How can a small protein grip the edge of a β-sheet, where backbone groups need hydrogen-bond partners and greasy side chains lie among charged ones? That is the problem posed by this site on an Actinomycetes flavin reductase. Every structure and binding outcome here is computed, and nothing has been measured.

Target: MTTQVNISEKTATELFCEAFGAQAAGVAIITAEGSDGLPGGLTISSLSSVSAEPPIVSFSFKDRTGSAARIIDADSFLIHLIGADNIEIAKLFSISKADKFGDTSTWDRLPTGEPLLHGVSRVLRVRPLGTLNAGPAVVFTAEVTDFIRHDANAAPTVYHARRFHGLGDHSAL

Starting 72-residue minibinder: GKIVILYYQDSERYYVYYRFGDYPIVSVMTEDELDDFLEDLENNGYGDYTISDVEFFDDEDELRAALEELFQ

Structure prediction before any mutation:
Amino acid sequence: MTTQVNISEKTATELFCEAFGAQAAGVAIITAEGSDGLPGGLTISSLSSVSAEPPIVSFSFKDRTGSAARIIDADSFLIHLIGADNIEIAKLFSISKADKFGDTSTWDRLPTGEPLLHGVSRVLRVRPLGTLNAGPAVVFTAEVTDFIRHDANAAPTVYHARRFHGLGDHSAL
Amino acid sequence: GKIVILYYQDSERYYVYYRFGDYPIVSVMTEDELDDFLEDLENNGYGDYTISDVEFFDDEDELRAALEELFQ
């Protein structure tokens, strides 16, 4: 009698998560005004530059509800490049059911409606060029239309092993 | 406020510097978008604005340097 090996699909998932948990990633927050007029936002670690001329980025996220639905439906959105002074808001926006926009002193709407989070040194306004379904995820390409700066000295950050790390002279190789 | 308009010949795009509150912004515009922006500013603008003459660029490095100076 041949014993059937019970291979769990979570084993493949665990290997995948272990591999990408070992990779350091940059962190960004995407915000948009949904078609319902309400703000949405979520933290991502999938932002990449694609082209400098024209200026194009790519990113992805897996959720299609709540904040993610508002971003998917939006004609434009903001991408906040997270620095060392922005860790608490990056953590807040990584929690799907958090009250992300309840403290109105932490953000303003641009004239075009997108929520601009305060204190982030570099923010990009983008419009989507295309999307691709990748299982539960949506992958975007988007063109940058506006470059927004804030007067702040933001050290770059990375996310690795479930922790945020700042970059500077102490970490230079 | 101060609005500065740069034109990059290779991309045929205007780089328009302005401020939203404490936030300096550079918007990349076509000619039609710039015309709409200036018309809206004329019709609905509040306060004093100075708008630069258009400065033309055919060299990407010179354009980049000008943009960085505006952001400082």

Target residues are labelled as such; all others belong to the binder. The binder's third strand pairs with the target backbone, joining Pro24, Val26 and Val28 to target Arg149, Phe147 and Thr145, respectively. Each trial is compared with the baseline, the best design so far.

Trial 1. What does Tyr18His + Tyr23Ser do?

Prediction: Binding is expected to diminish. On the third strand, Tyr23 lies against target Leu116, Ile148 and His150 and hydrogen-bonds to target Gly119's backbone. Serine offers only a hydrogen bond to target His150, probably leaving greasy surface uncovered. On the second strand, His18 loses tyrosine's faint contact with target Asp146.

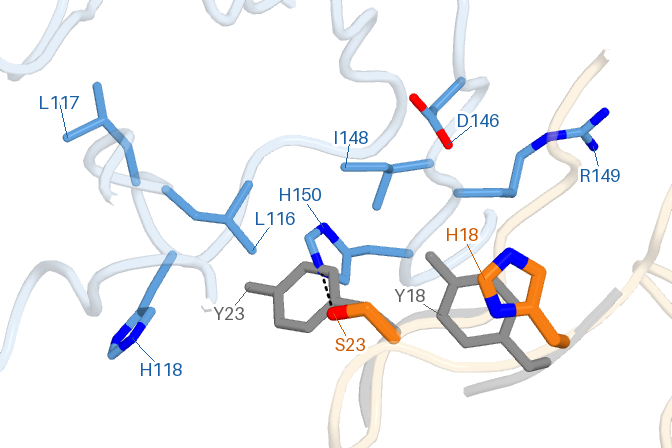
Tyr23Ser + Tyr18His near target Leu116, Asp146 and Ile148, with old side chains gray, new ones orange and target residues blue. Here and below, any dashes link polar atoms that lie close in one sampled model; only those that persist from model to model count as bonds in the text.

Trial 2. How does Phe20Val + Val26Asn fare?

Prediction: It is far inferior by the score, with no reliable bound arrangement. Phe20, on the second strand, covers target Leu110, Pro111 and Leu116, which valine may be too short to reach. Asparagine also suits strands less well than valine, so it may disturb the pairing with target Phe147.

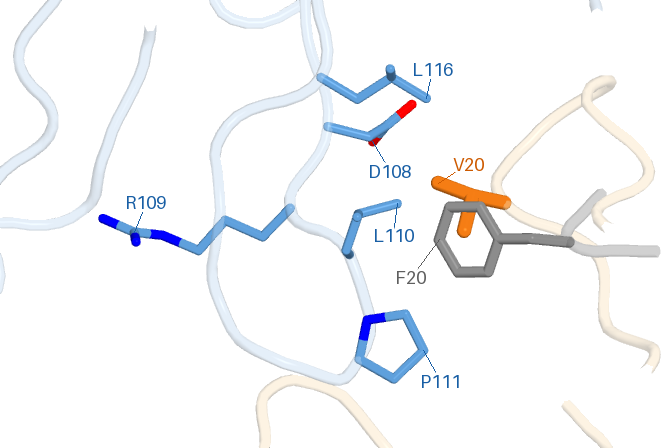
Phe20Val beside target Leu110, Pro111 and Leu116.

Trial 3. What follows from Phe20Met + Glu68Gly?

Prediction: The pair is predicted to destabilize the complex greatly, leaving the binder's placement uncertain. Methionine is greasy but lacks Phe20's flat ring. Glycine cannot make Glu68's salt bridge to target Arg149 and may loosen the second helix.

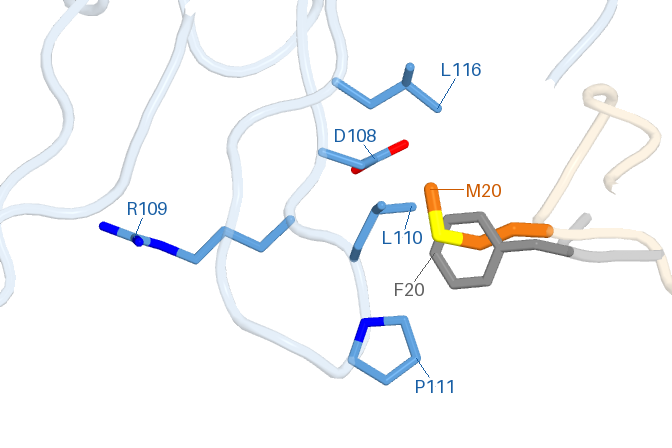
Phe20Met beside target Leu110, Pro111 and Leu116.

Trial 4. What about Tyr18Phe + Phe71Ala?

Prediction: Modelled binding diminishes sharply, and no dependable complex emerges. Position 18, which only grazes target Asp146, loses just a hydroxyl. The likelier cause is removing the ring of Phe71, which rests against target Arg149 from the second helix.

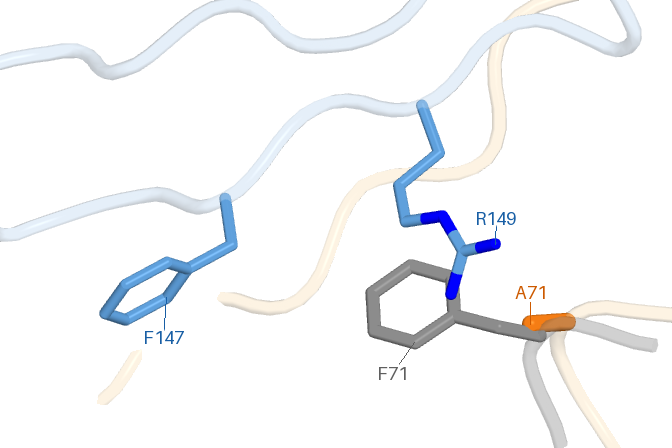
Phe71Ala near target Phe147 and Arg149.

Trial 5. How does Ser11Gly + Val26Glu compare?

Prediction: By the score it is much inferior, and its docking is unresolved. Ser11, in a loop, merely brushes target Glu53. Val26 is central to the paired strand, where a charge near target Phe147 may be costly.

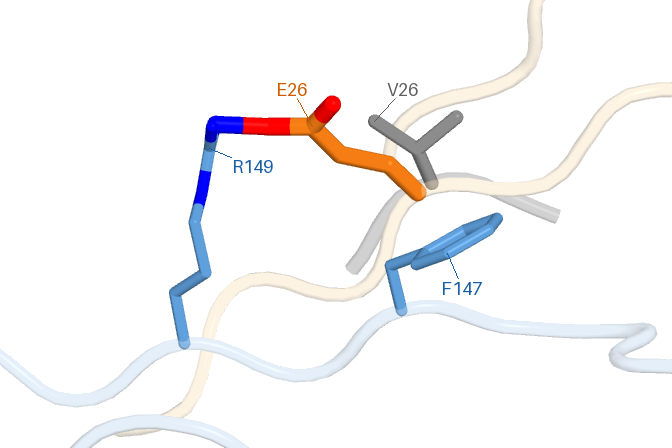
Val26Glu near target Phe147 and Arg149.

Trial 6. What happens with Ser11His + Val26Trp?

Prediction: Strong destabilization is predicted, again without a trustworthy placement. Tryptophan may crowd the pairing with target Phe147. Polar, charged and bulky replacements all fare badly at 26, suggesting that compact valine fits, although each comes with another substitution.

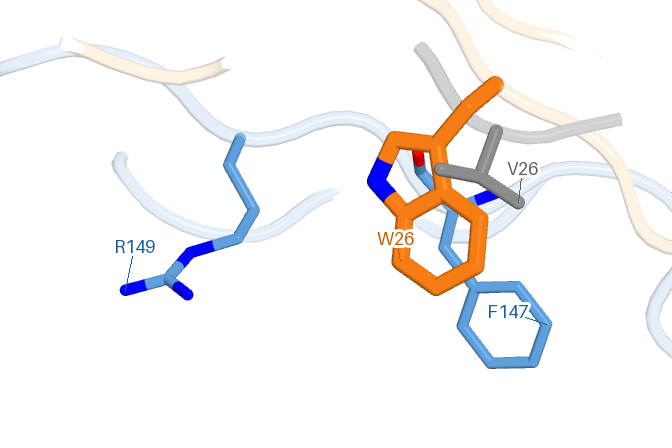
Val26Trp near target Phe147 and Arg149.

Trial 7. Where does Tyr18His + Tyr23Gln lead?

Prediction: It is predicted to diminish binding greatly, and the binding mode is unclear. Like serine, glutamine has no ring to cover target Leu116 and Ile148. Only position 23 differs from trial 1, but the contacts do not explain why glutamine fares worse.

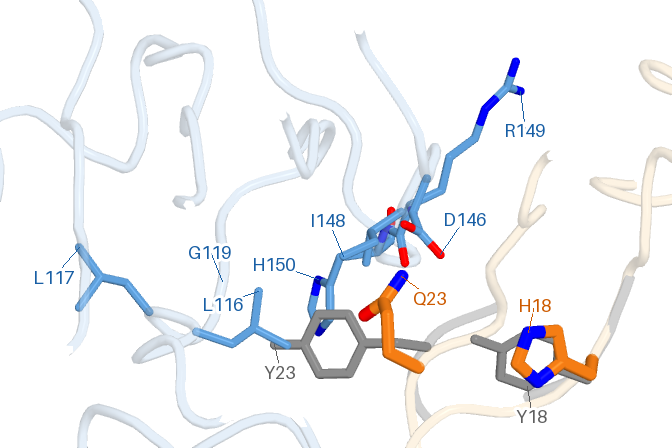
Tyr23Gln + Tyr18His laid onto the earlier design's pose, near target Leu116, Asp146 and Ile148.

Trial 8. What does Asp22Asn + Pro24Asp do?

Prediction: The pair is predicted to boost binding and becomes the baseline. In the loop, Asp22 has no lasting contact, whereas neutral Asn22 lightly touches target Arg149, His150 and Asp151. Asp24 gives up proline's side-chain contact with target Arg149 but keeps the backbone bond. Shedding the charge at 22 may help, as may gaining a backbone NH at 24.

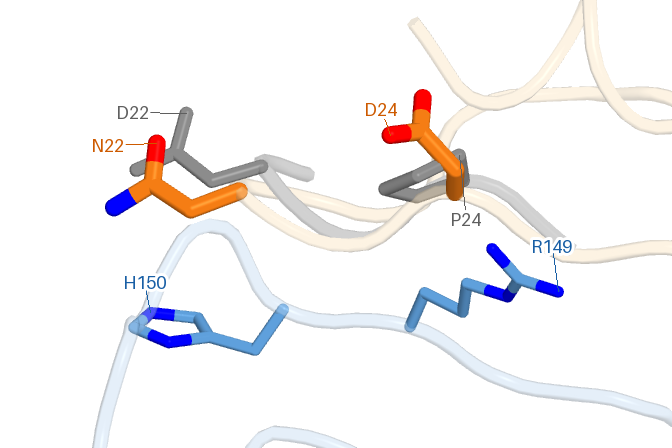
Pro24Asp + Asp22Asn near target Arg149 and His150.

Trial 9. How does Glu68Leu + Phe71Ile fare?

Prediction: The variant is inferior by the score. Leucine loses Glu68's salt bridge to target Arg149. Ile71 still touches that arginine, though perhaps less snugly than a flat ring does.

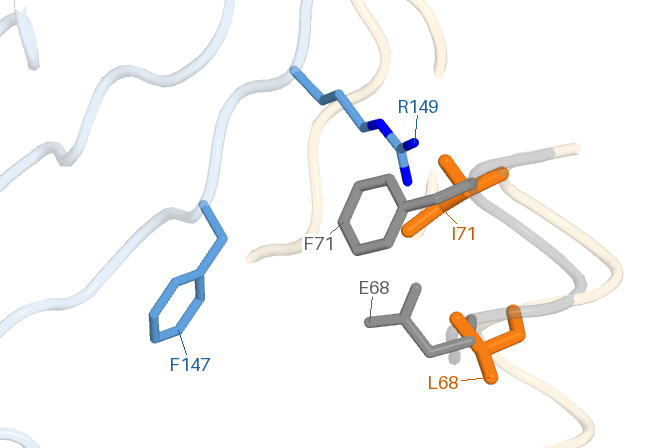
Phe71Ile + Glu68Leu near target Phe147 and Arg149.

Trial 10. What comes of Glu33Lys + Phe71Val?

Prediction: The modelled complex is destabilized. Reversing the charge of Glu33, on the first helix, removes its salt bridge to target Arg127. The smaller Val71 still meets target Arg149, but Glu68's bridge to it disappears. Either loss could contribute.

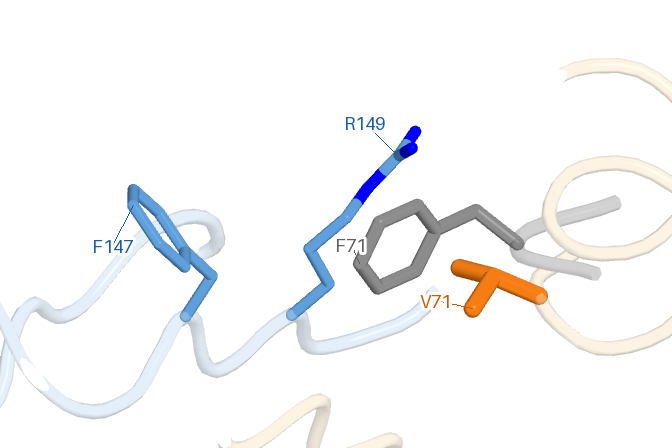
Phe71Val near target Phe147 and Arg149.

Trial 11. What about Tyr23Arg + Phe71Glu?

Prediction: These substitutions are predicted to diminish binding. Arg23 keeps tyrosine's side-chain partners, adds target His118 and Arg149, and shifts its hydrogen bond to target Leu117's backbone. Glu71 adds a salt bridge to target Arg149. The richer contacts do not explain the outcome; perhaps exposed polar interactions cannot compensate for the lost rings.

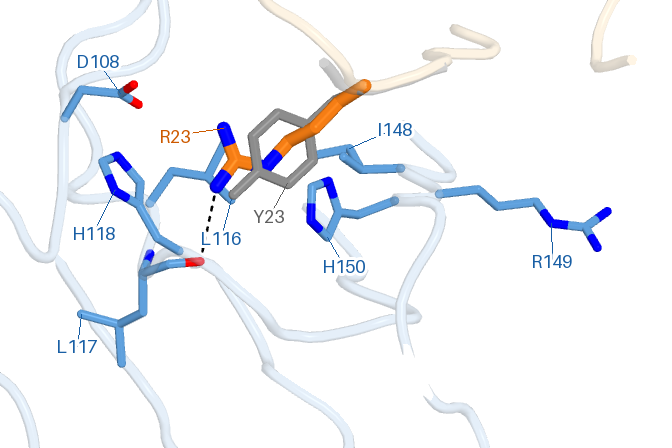
Tyr23Arg among target Leu116, Leu117, His118, Ile148 and His150.

Trial 12. How does Ser27Met + Glu68Arg compare?

Prediction: It proves far inferior by the score, with no credible docked structure. Methionine lacks the hydroxyl that lets Ser27, on the paired strand, hydrogen-bond to target Asp146. Arginine at 68 may repel target Arg149, which glutamate attracts.

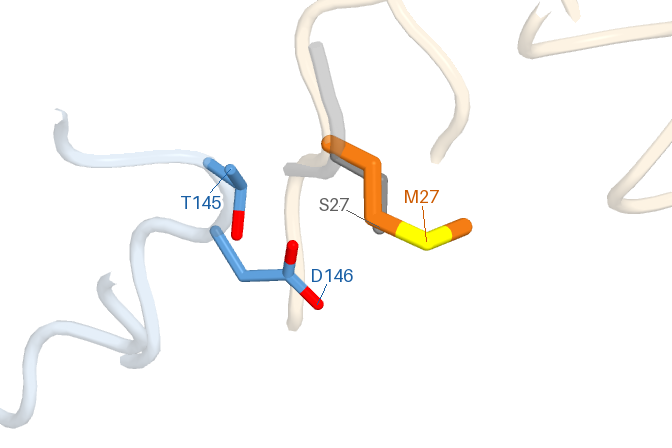
Ser27Met beside target Thr145 and Asp146.

Trial 13. What follows from Tyr8Phe + Phe71Asp?

Prediction: A less stable complex is predicted. Position 8, on the first strand, has no persistent contact before or after. Asp71 trades the ring's contact with target Arg149 for a salt bridge, while Glu68 loses its own, so the acids may simply compete. Tyr46 newly touches target Pro111.

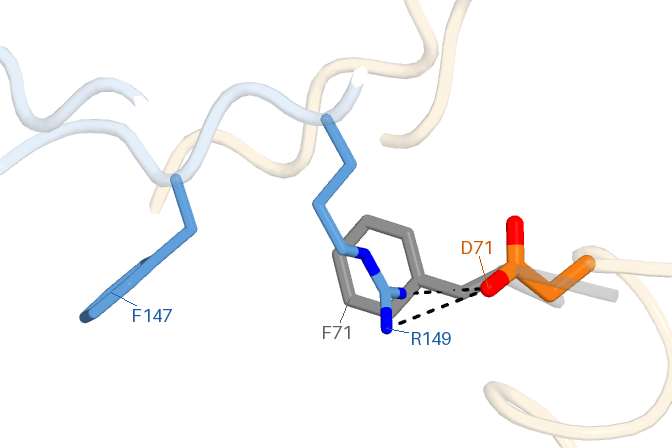
Phe71Asp near target Phe147 and Arg149.

Trial 14. What happens with Asp24Pro + Glu68Leu?

Prediction: Computed binding diminishes greatly. Proline retains the backbone bond to target Arg149 and regains side-chain contact, while Leu68 forfeits the salt bridge. Glu68Leu also appears in the milder setback of trial 9, hinting that proline, with no backbone NH, suits this strand poorly.

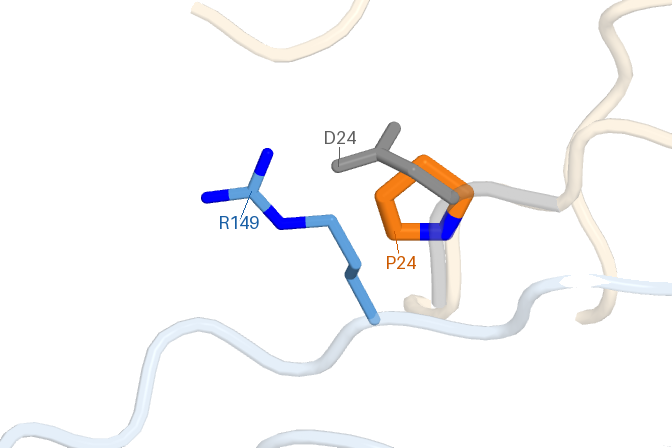
Asp24Pro beside target Arg149.

Trial 15. Where does Tyr23Glu + Ile25His lead?

Prediction: It is predicted to destabilize the complex severely, and no convincing placement remains. Tyr23 and Ile25 both contact target Ile148 from the paired strand. Polar replacements probably match this greasy patch badly.

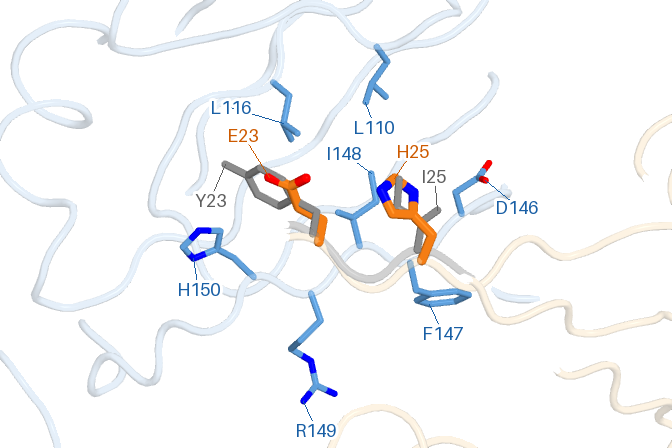
Tyr23Glu + Ile25His near target Leu116, Ile148 and His150.

Trial 16. What does Tyr18Arg + Val28Arg do?

Prediction: The design is superior by the score and becomes the baseline. Arg18 turns a faint contact with target Asp146 into a salt bridge. Arg28 keeps the backbone bond to target Thr145, exchanges contact with target Phe147 for target Pro55, and bridges to target Glu53 and Glu143. Arg19 also pairs with target Asp151. Positive charge appears to suit these acidic surroundings, though neither substitution is tested alone.

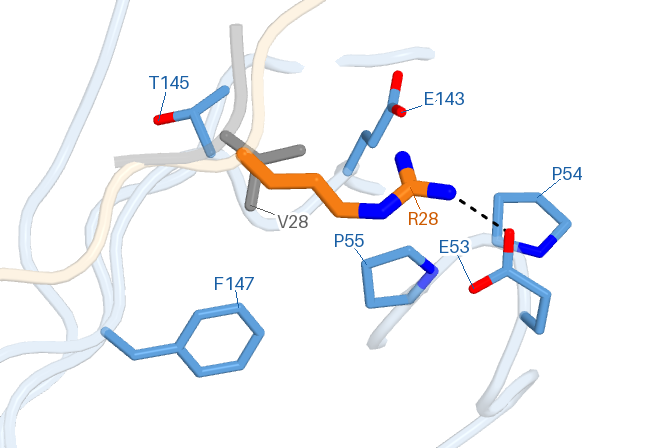
Val28Arg among target Glu53, Pro55, Glu143 and Thr145.

Trial 17. How does Asp24Thr + Glu60Tyr fare?

Prediction: It is predicted to stabilize the complex and is carried forward. Strand-friendly threonine keeps the backbone bond to target Arg149 while removing a negative charge close to target Asp151. On the second helix, Glu60 has no steady partner, but Tyr60 settles against target Ala52 and Glu53. Both may help, despite the loss of Glu68's salt bridge and Phe20's contact with target Pro111.

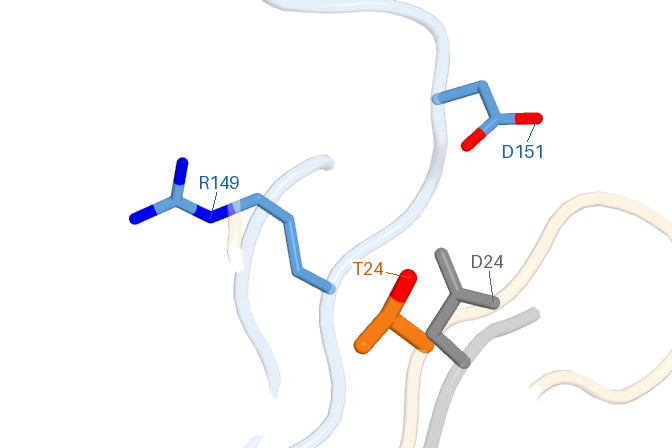
Asp24Thr near target Arg149 and Asp151.

Trial 18. What comes of Thr24Trp + Arg28Leu?

Prediction: A large drop in binding is predicted. Both backbone bonds survive, and Leu28 touches target Pro55 and Phe147, but the bridges to target Glu53 and Glu143 vanish. Tyr8, Ser11 and Tyr15 also lose contact with target Glu53. New greasy contacts around target Pro111 apparently cannot replace this polar network, and tryptophan's bulk may add to the cost.

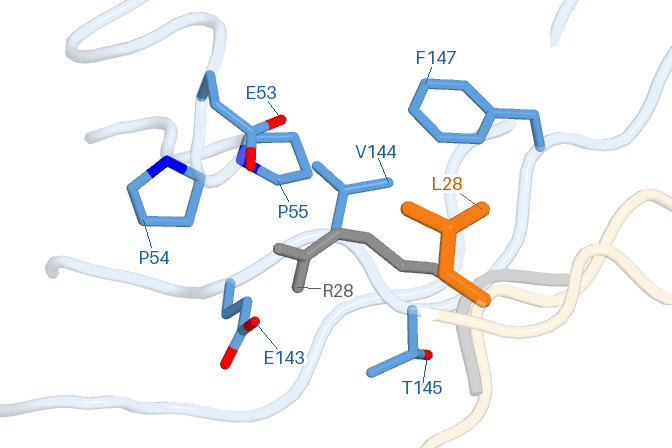
Arg28Leu among target Glu53, Pro55, Glu143 and Phe147.

The best design comes from trial 17 and carries Tyr18Arg + Asp22Asn + Pro24Thr + Val28Arg + Glu60Tyr. It is far superior to the start by the score, and its interface is predicted with confidence.

Final binder: GKIVILYYQDSERYYVYRRFGNYTIVSRMTEDELDDFLEDLENNGYGDYTISDVEFFDDYDELRAALEELFQ

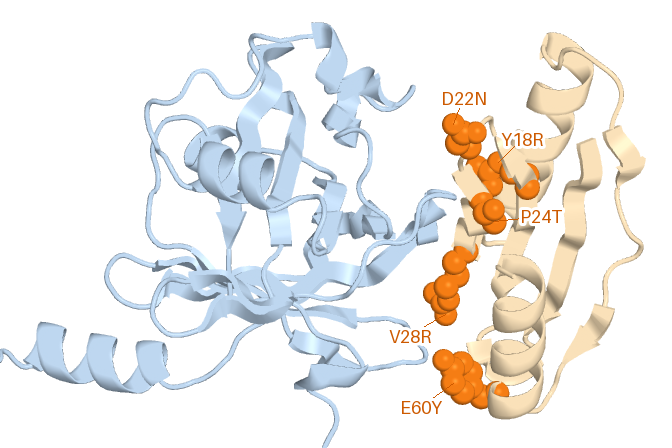
The whole final complex, with the target pale blue, the binder pale orange and side chains that differ from the start as orange spheres.

Because substitutions come in pairs, the preferences at single positions are inferences. The predictions favor a strand paired with target Thr145, Phe147 and Arg149, carrying threonine at 24, compact valine at 26 and serine at 27 for target Asp146. Tyr23 and Ile25 should cover the greasy patch around target Ile148, with phenylalanine kept at 20 and against target Arg149 at 71.

Around that core, they favor Arg28 between target Glu53 and Glu143, Tyr60 against the neighboring target loop, Glu33 opposite target Arg127 and neutral Asn22 near target Asp151. Arg18 arrives with a gain, but its salt bridge does not persist in the final model. They disfavor removing the rings at 20, 23 and 71, placing bulk or polarity at 26, and bringing like charges together, and they suggest that an extra salt bridge is a poor trade for a well-seated ring.